The binder, a nanobody, covers a patch of helices and neighbouring loops on indole-3-glycerol phosphate synthase from Flavobacteriales, an enzyme of tryptophan biosynthesis. All structures and effects here come from comparing computer predictions, and none is measured.

Target sequence: MNILDKIIYEKQKEVSKNRILYPIQKLEKSILFNRKSLSLVRSIEKSCAGIIAEFKRKSPSKGIINDAISMEKVVKDYEEAGASGISILTDYSFFSGKNENLTKTRSIVSIPLLRKDFIIDEYQIIESKSIGSDVILLIAEILSKKKIKDFASLAKSLDLEVIIEIHCEKEIEKLTENSDIIGINNRNLRTFLVDFKNCSKLVSKVPKNYMKIAESGITDVESILHLQKKGFQGFLIGENFMKDKDPGKSCRNMIKALKSHENKNHNEI

Starting nanobody: QVQLVESGGALVQPGGSLRLSCAASGFDFSIAVMRWYRQAPGKEREWVAGMITGVDVPSYEDSVKGRFTISRDDARNTVYLQMNSLKPEDTAVYYCNVFLKGDYWGQGTQVTVSS

Numbering is sequential along each chain, not by an antibody scheme. Each round alters the current lead, the best design so far.

## Round 1

Problem: Binder P58, in CDR2, only grazes target K104. What does P58→T do?

Solution: The change is predicted to stabilize the complex and enters the current lead. T58 brushes target K104 and S107, too lightly to explain the gain. Replacing rigid proline may let the backbone settle.

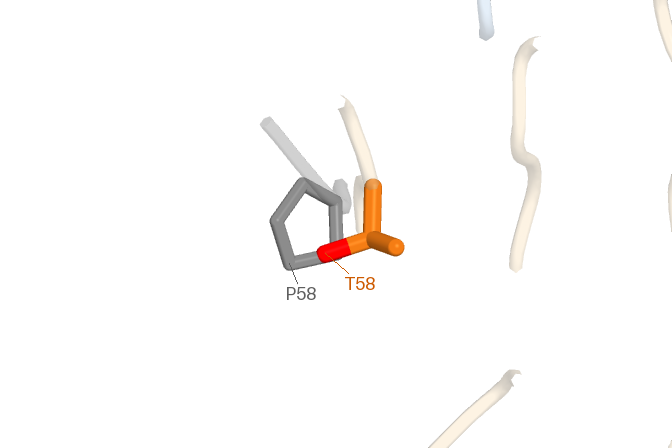
P58→T, with no target residue near enough to draw; in close-ups, old side chains are gray, new ones orange and target residues blue. Only one of the repeated predictions is pictured each time, with dashes for its possible hydrogen bonds; the text counts only contacts that most of the models share.

## Round 2

Problem: In CDR1, V33 rests against target S107, while R35 hydrogen-bonds to target S110 and the backbone of S107, I108 and V109. What follows from V33→I with R35→E?

Solution: The pair is predicted to destabilize the complex greatly and is discarded. No reliable pose emerges. Glutamate cannot donate arginine's hydrogen bonds to backbone carbonyls, which makes it the likelier culprit.

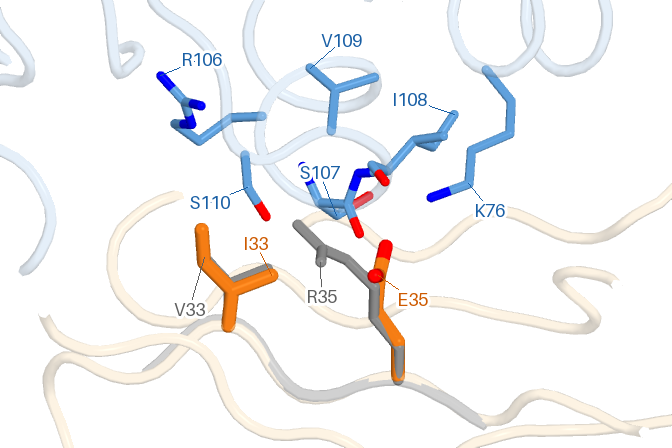
V33→I and R35→E overlaid on the earlier pose, near target R106 to S110.

## Round 3

Problem: Binder V55 in CDR2 skims target I31 and L32, and F99 in CDR3 lies against target L38 and S110. How do V55→L and F99→M fare?

Solution: Strong destabilization is predicted, so the current lead stands. The binder cannot be placed with confidence. Both positions stay hydrophobic, suggesting a problem of shape, but either could be responsible.

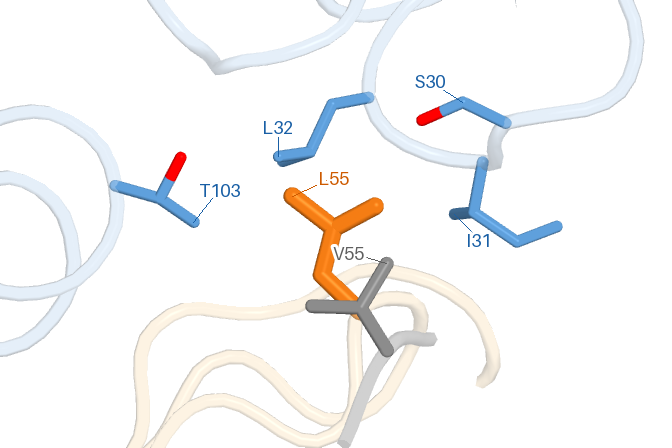
V55→L overlaid on the earlier pose, near target I31 and L32.

## Round 4

Problem: In CDR2, G50 lightly touches target S107, and G54 lightly touches target I31. What happens with G50→H and G54→V?

Solution: These changes are predicted to destabilize the complex severely and are dropped. The pose becomes uncertain. Glycine fits tight spaces and unusual backbone angles, and either site may depend on that.

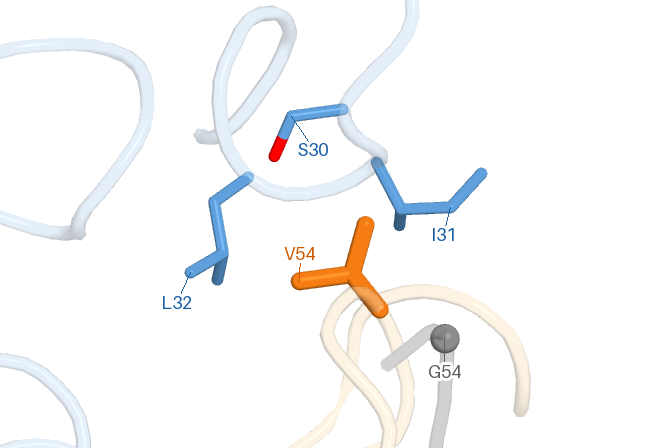
G54→V overlaid on the earlier pose, near target S30, I31 and L32.

## Round 5

Problem: Binder G50 grazes target S107, while S59 in CDR2 hydrogen-bonds to it and contacts K104 and I108. What is the effect of G50→Q with S59→L?

Solution: The current lead is kept, as the pair is predicted to destabilize the complex sharply. No dependable pose is found. Leucine lacks serine's hydroxyl, and both replacements may crowd the target helix.

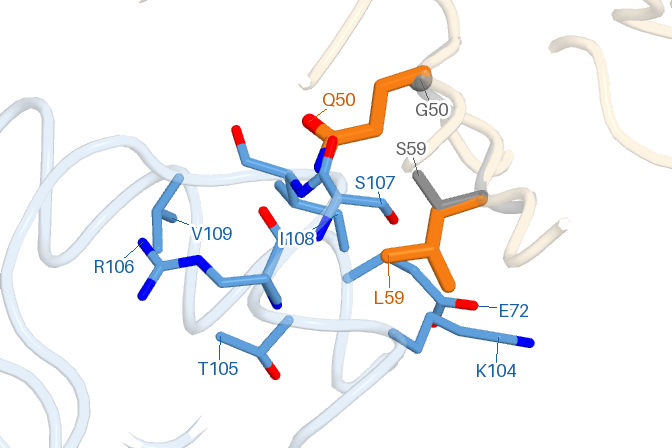
G50→Q and S59→L overlaid on the earlier pose, near target K104, S107 and I108.

## Round 6

Problem: Binder V33 sits against target S107, and V55 just reaches target I31 and L32. What comes of V33→I and V55→I?

Solution: Together they are predicted to stabilize the complex, and both are carried forward. I33 adds contact with target R106, while I55 lies snugly against target I31 and L32. The extra carbons plausibly fill small gaps, though the credit cannot be divided. Tolerance of I33 here further implicates R35→E in round 2.

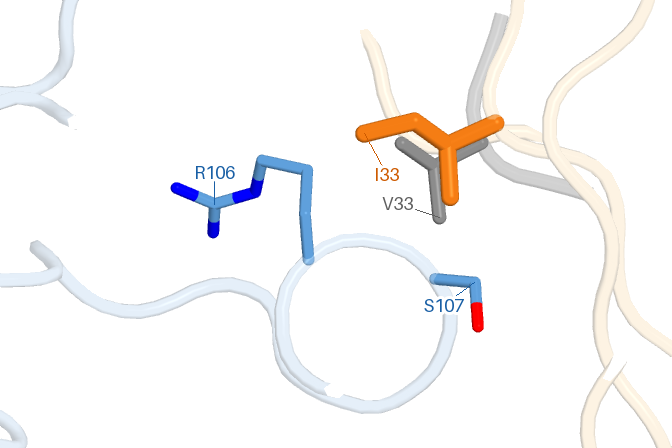
V33→I beside target R106 and S107.

## Round 7

Problem: Binder I31, in CDR1, meets the target's own I31, and binder I55 contacts target I31 and L32. How does the design respond to I31→V and I55→S?

Solution: Predicted to stabilize the complex, this variant becomes the current lead. Both smaller residues still meet target I31, although S55 loses L32. Binder I52 gains target I31 and S59 gains K104, while binder R35 loses some packing against V109. Trimming may let neighbouring residues sit closer.

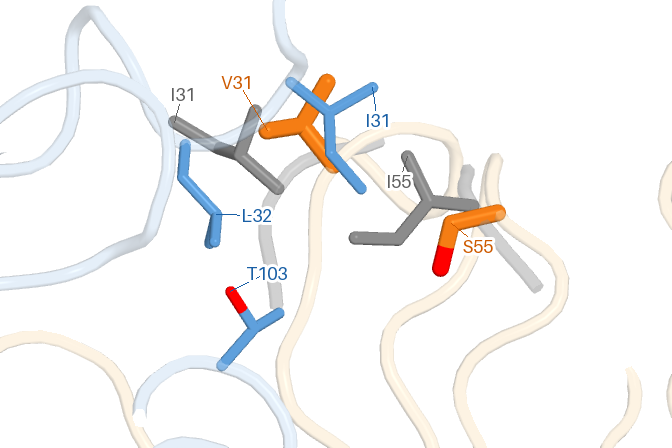
I31→V and I55→S near target I31, L32 and T103.

## Round 8

Problem: Binder G54 brushes target I31, and D103 in CDR3 brushes target S110. What do G54→L and D103→N bring?

Solution: They are predicted to destabilize the complex heavily and are set aside. The binder's placement is unresolved. As in round 4, bulk at position 54 is suspect, but the lost charge at 103 could also matter.

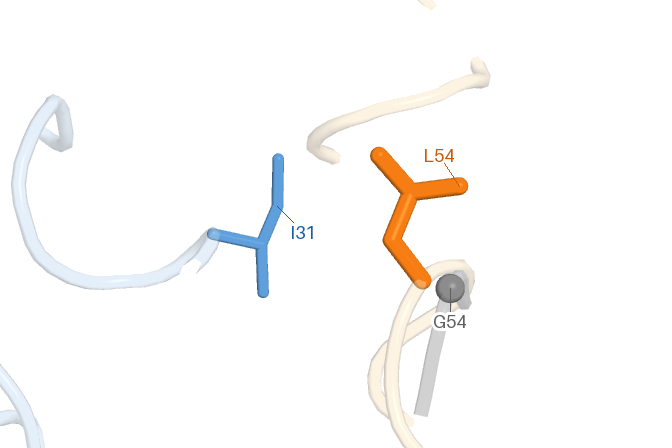
G54→L beside target I31.

## Round 9

Problem: Binder G50 makes only glancing contact with target S107. What does G50→H do alone?

Solution: This single change is predicted to destabilize the complex drastically, and glycine stays. No credible pose results. Together with rounds 4 and 5, this suggests too little room for a large side chain facing the helix.

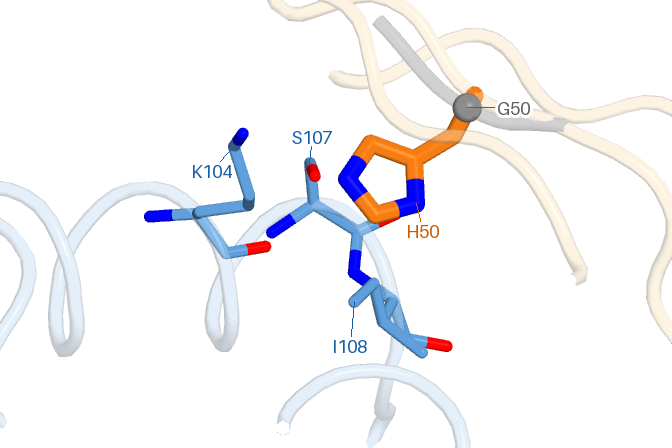
G50→H overlaid on the earlier pose, near target K104, S107 and I108.

## Round 10

Problem: Binder V31 contacts target I31, and I33 contacts target R106 and S107. Where do V31→I and I33→V, both returns to starting residues, leave the design?

Solution: The pair is predicted to destabilize the complex and is not kept. Position 31 retains its partner, but V33 loses target R106 and binder I52 loses target I31. These losses apparently outweigh a new hydrogen bond from binder R35 to the target I108 backbone and packing of binder Y37 against target K76.

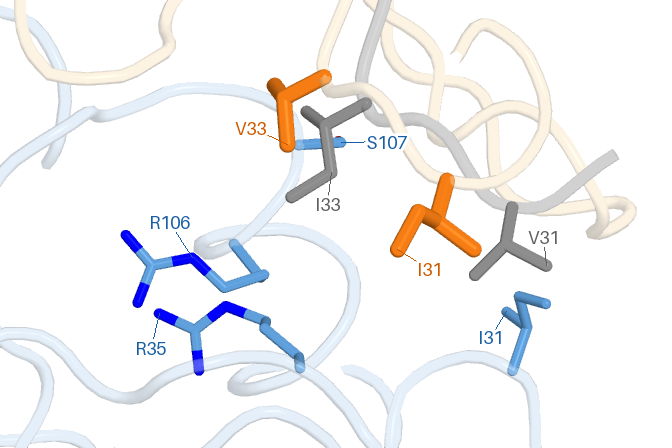
V31→I and I33→V near target I31, R106 and S107.

## Round 11

Problem: Binder I33 nestles against target R106 and S107. What is the result of I33→P?

Solution: A large destabilization is predicted, so isoleucine remains. The model offers no trustworthy pose. Proline has less reach and no backbone NH, and may distort the strand that also carries binder R35.

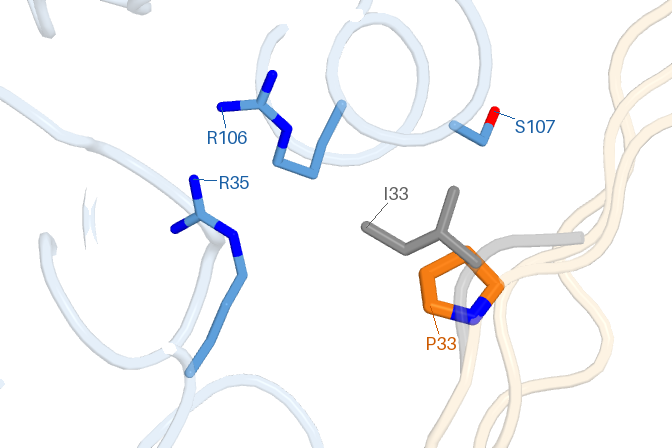
I33→P overlaid on the earlier pose, near target R106 and S107.

## Round 12

Problem: Binder T58 skims target K104, and F99 leans on target L38 and S110. What about T58→F with F99→R?

Solution: The combination is predicted to destabilize the complex greatly, leaving the current lead unchanged. Its pose is undetermined. A charge beside hydrophobic L38 may be costly, as may a bulky ring at position 58.

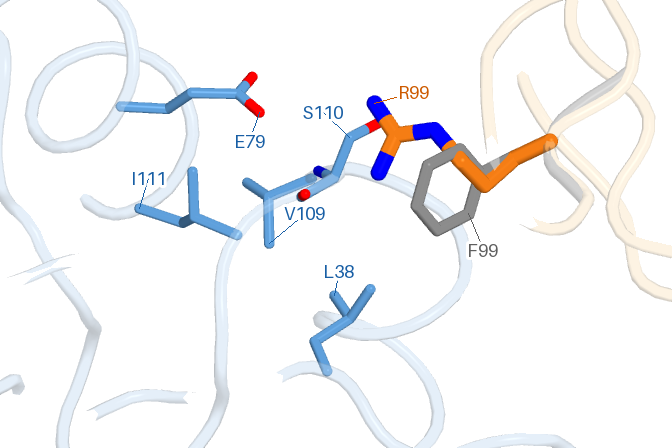
F99→R overlaid on the earlier pose, near target L38 and S110.

## Round 13

Problem: Binder F99 lies against target L38 and S110. How does F99→L fare?

Solution: Leucine is predicted to stabilize the complex and joins the current lead. It keeps target S110 but gives up L38. Binder R35 shifts a backbone hydrogen bond from target S107 to I108, and I33 loses S107. At target K76, binder E61 gains contact while Y37 loses its hydrogen bond. The smaller side chain may allow better seating, though these mixed contacts give no clear explanation.

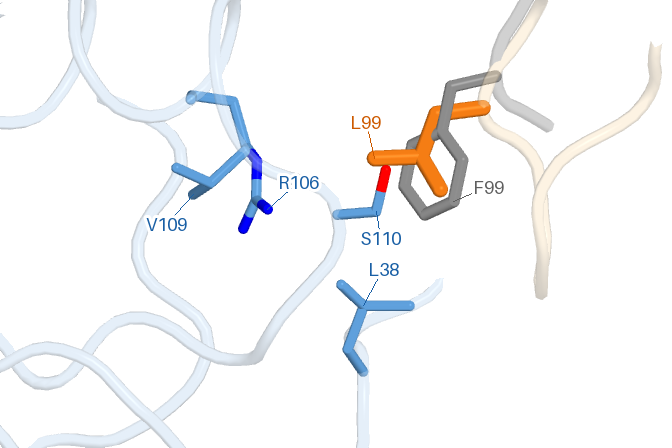
F99→L near target L38, V109 and S110.

## Round 14

Problem: Binder T53 in CDR2 grazes target I31, and D103 now hydrogen-bonds to target S110. What follows from T53→D and D103→N?

Solution: The two are predicted to destabilize the complex strongly, and neither is adopted. Both contacts persist, so they do not explain the result. A new charge near hydrophobic I31 or the lost charge at binder position 103 could be responsible.

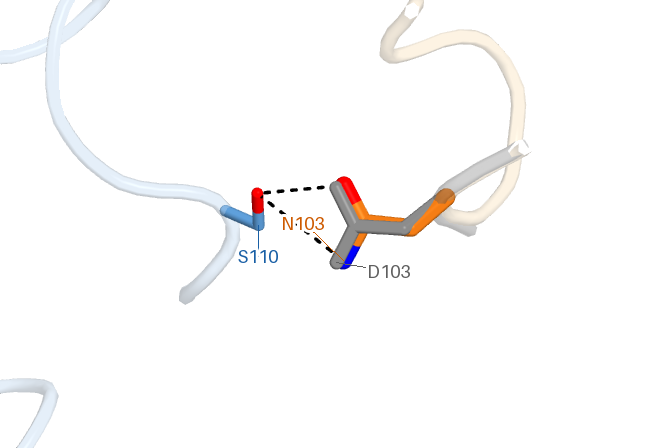
D103→N beside target S110.

## What the target wants

The best design comes from round 13 and differs from the start by I31→V, V33→I, V55→S, P58→T and F99→L. It is predicted to stabilize the complex greatly relative to the start, with a confidently modelled interface.

Final nanobody: QVQLVESGGALVQPGGSLRLSCAASGFDFSVAIMRWYRQAPGKEREWVAGMITGSDVTSYEDSVKGRFTISRDDARNTVYLQMNSLKPEDTAVYYCNVLLKGDYWGQGTQVTVSS

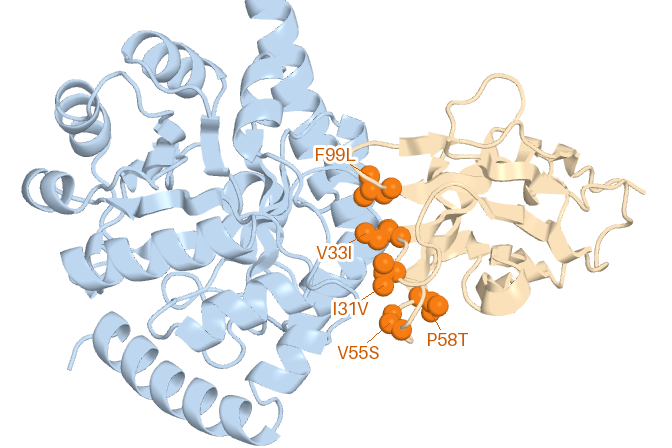
The final complex, with the target pale blue, the binder pale orange and side chains that differ from the start as orange spheres.

The predictions favor hydrogen bonding around target S107 to S110. Binder R35 binds the I108 and V109 backbone and shares S110 with D103, while binder S59 bonds to S107. Medium-sized aliphatic residues suit the surroundings: I33 against target R106, L99 against S110, and V31 and I52 at the target's hydrophobic I31 and L32 loop. Small polar residues serve at binder positions 55 and 58.

The framework also contributes, although no round alters it. Binder W47 covers target E72, K76 and I108, E46 and K65 form salt bridges with target K76 and E72 respectively, and D62 hydrogen-bonds to target S70.

The clearest things to avoid are bulk at binder position 50 and proline at 33. On weaker evidence from paired changes, the predictions also favor keeping binder R35, T53, G54, S59 and D103, and avoiding a ring at 58 or a charge at 99.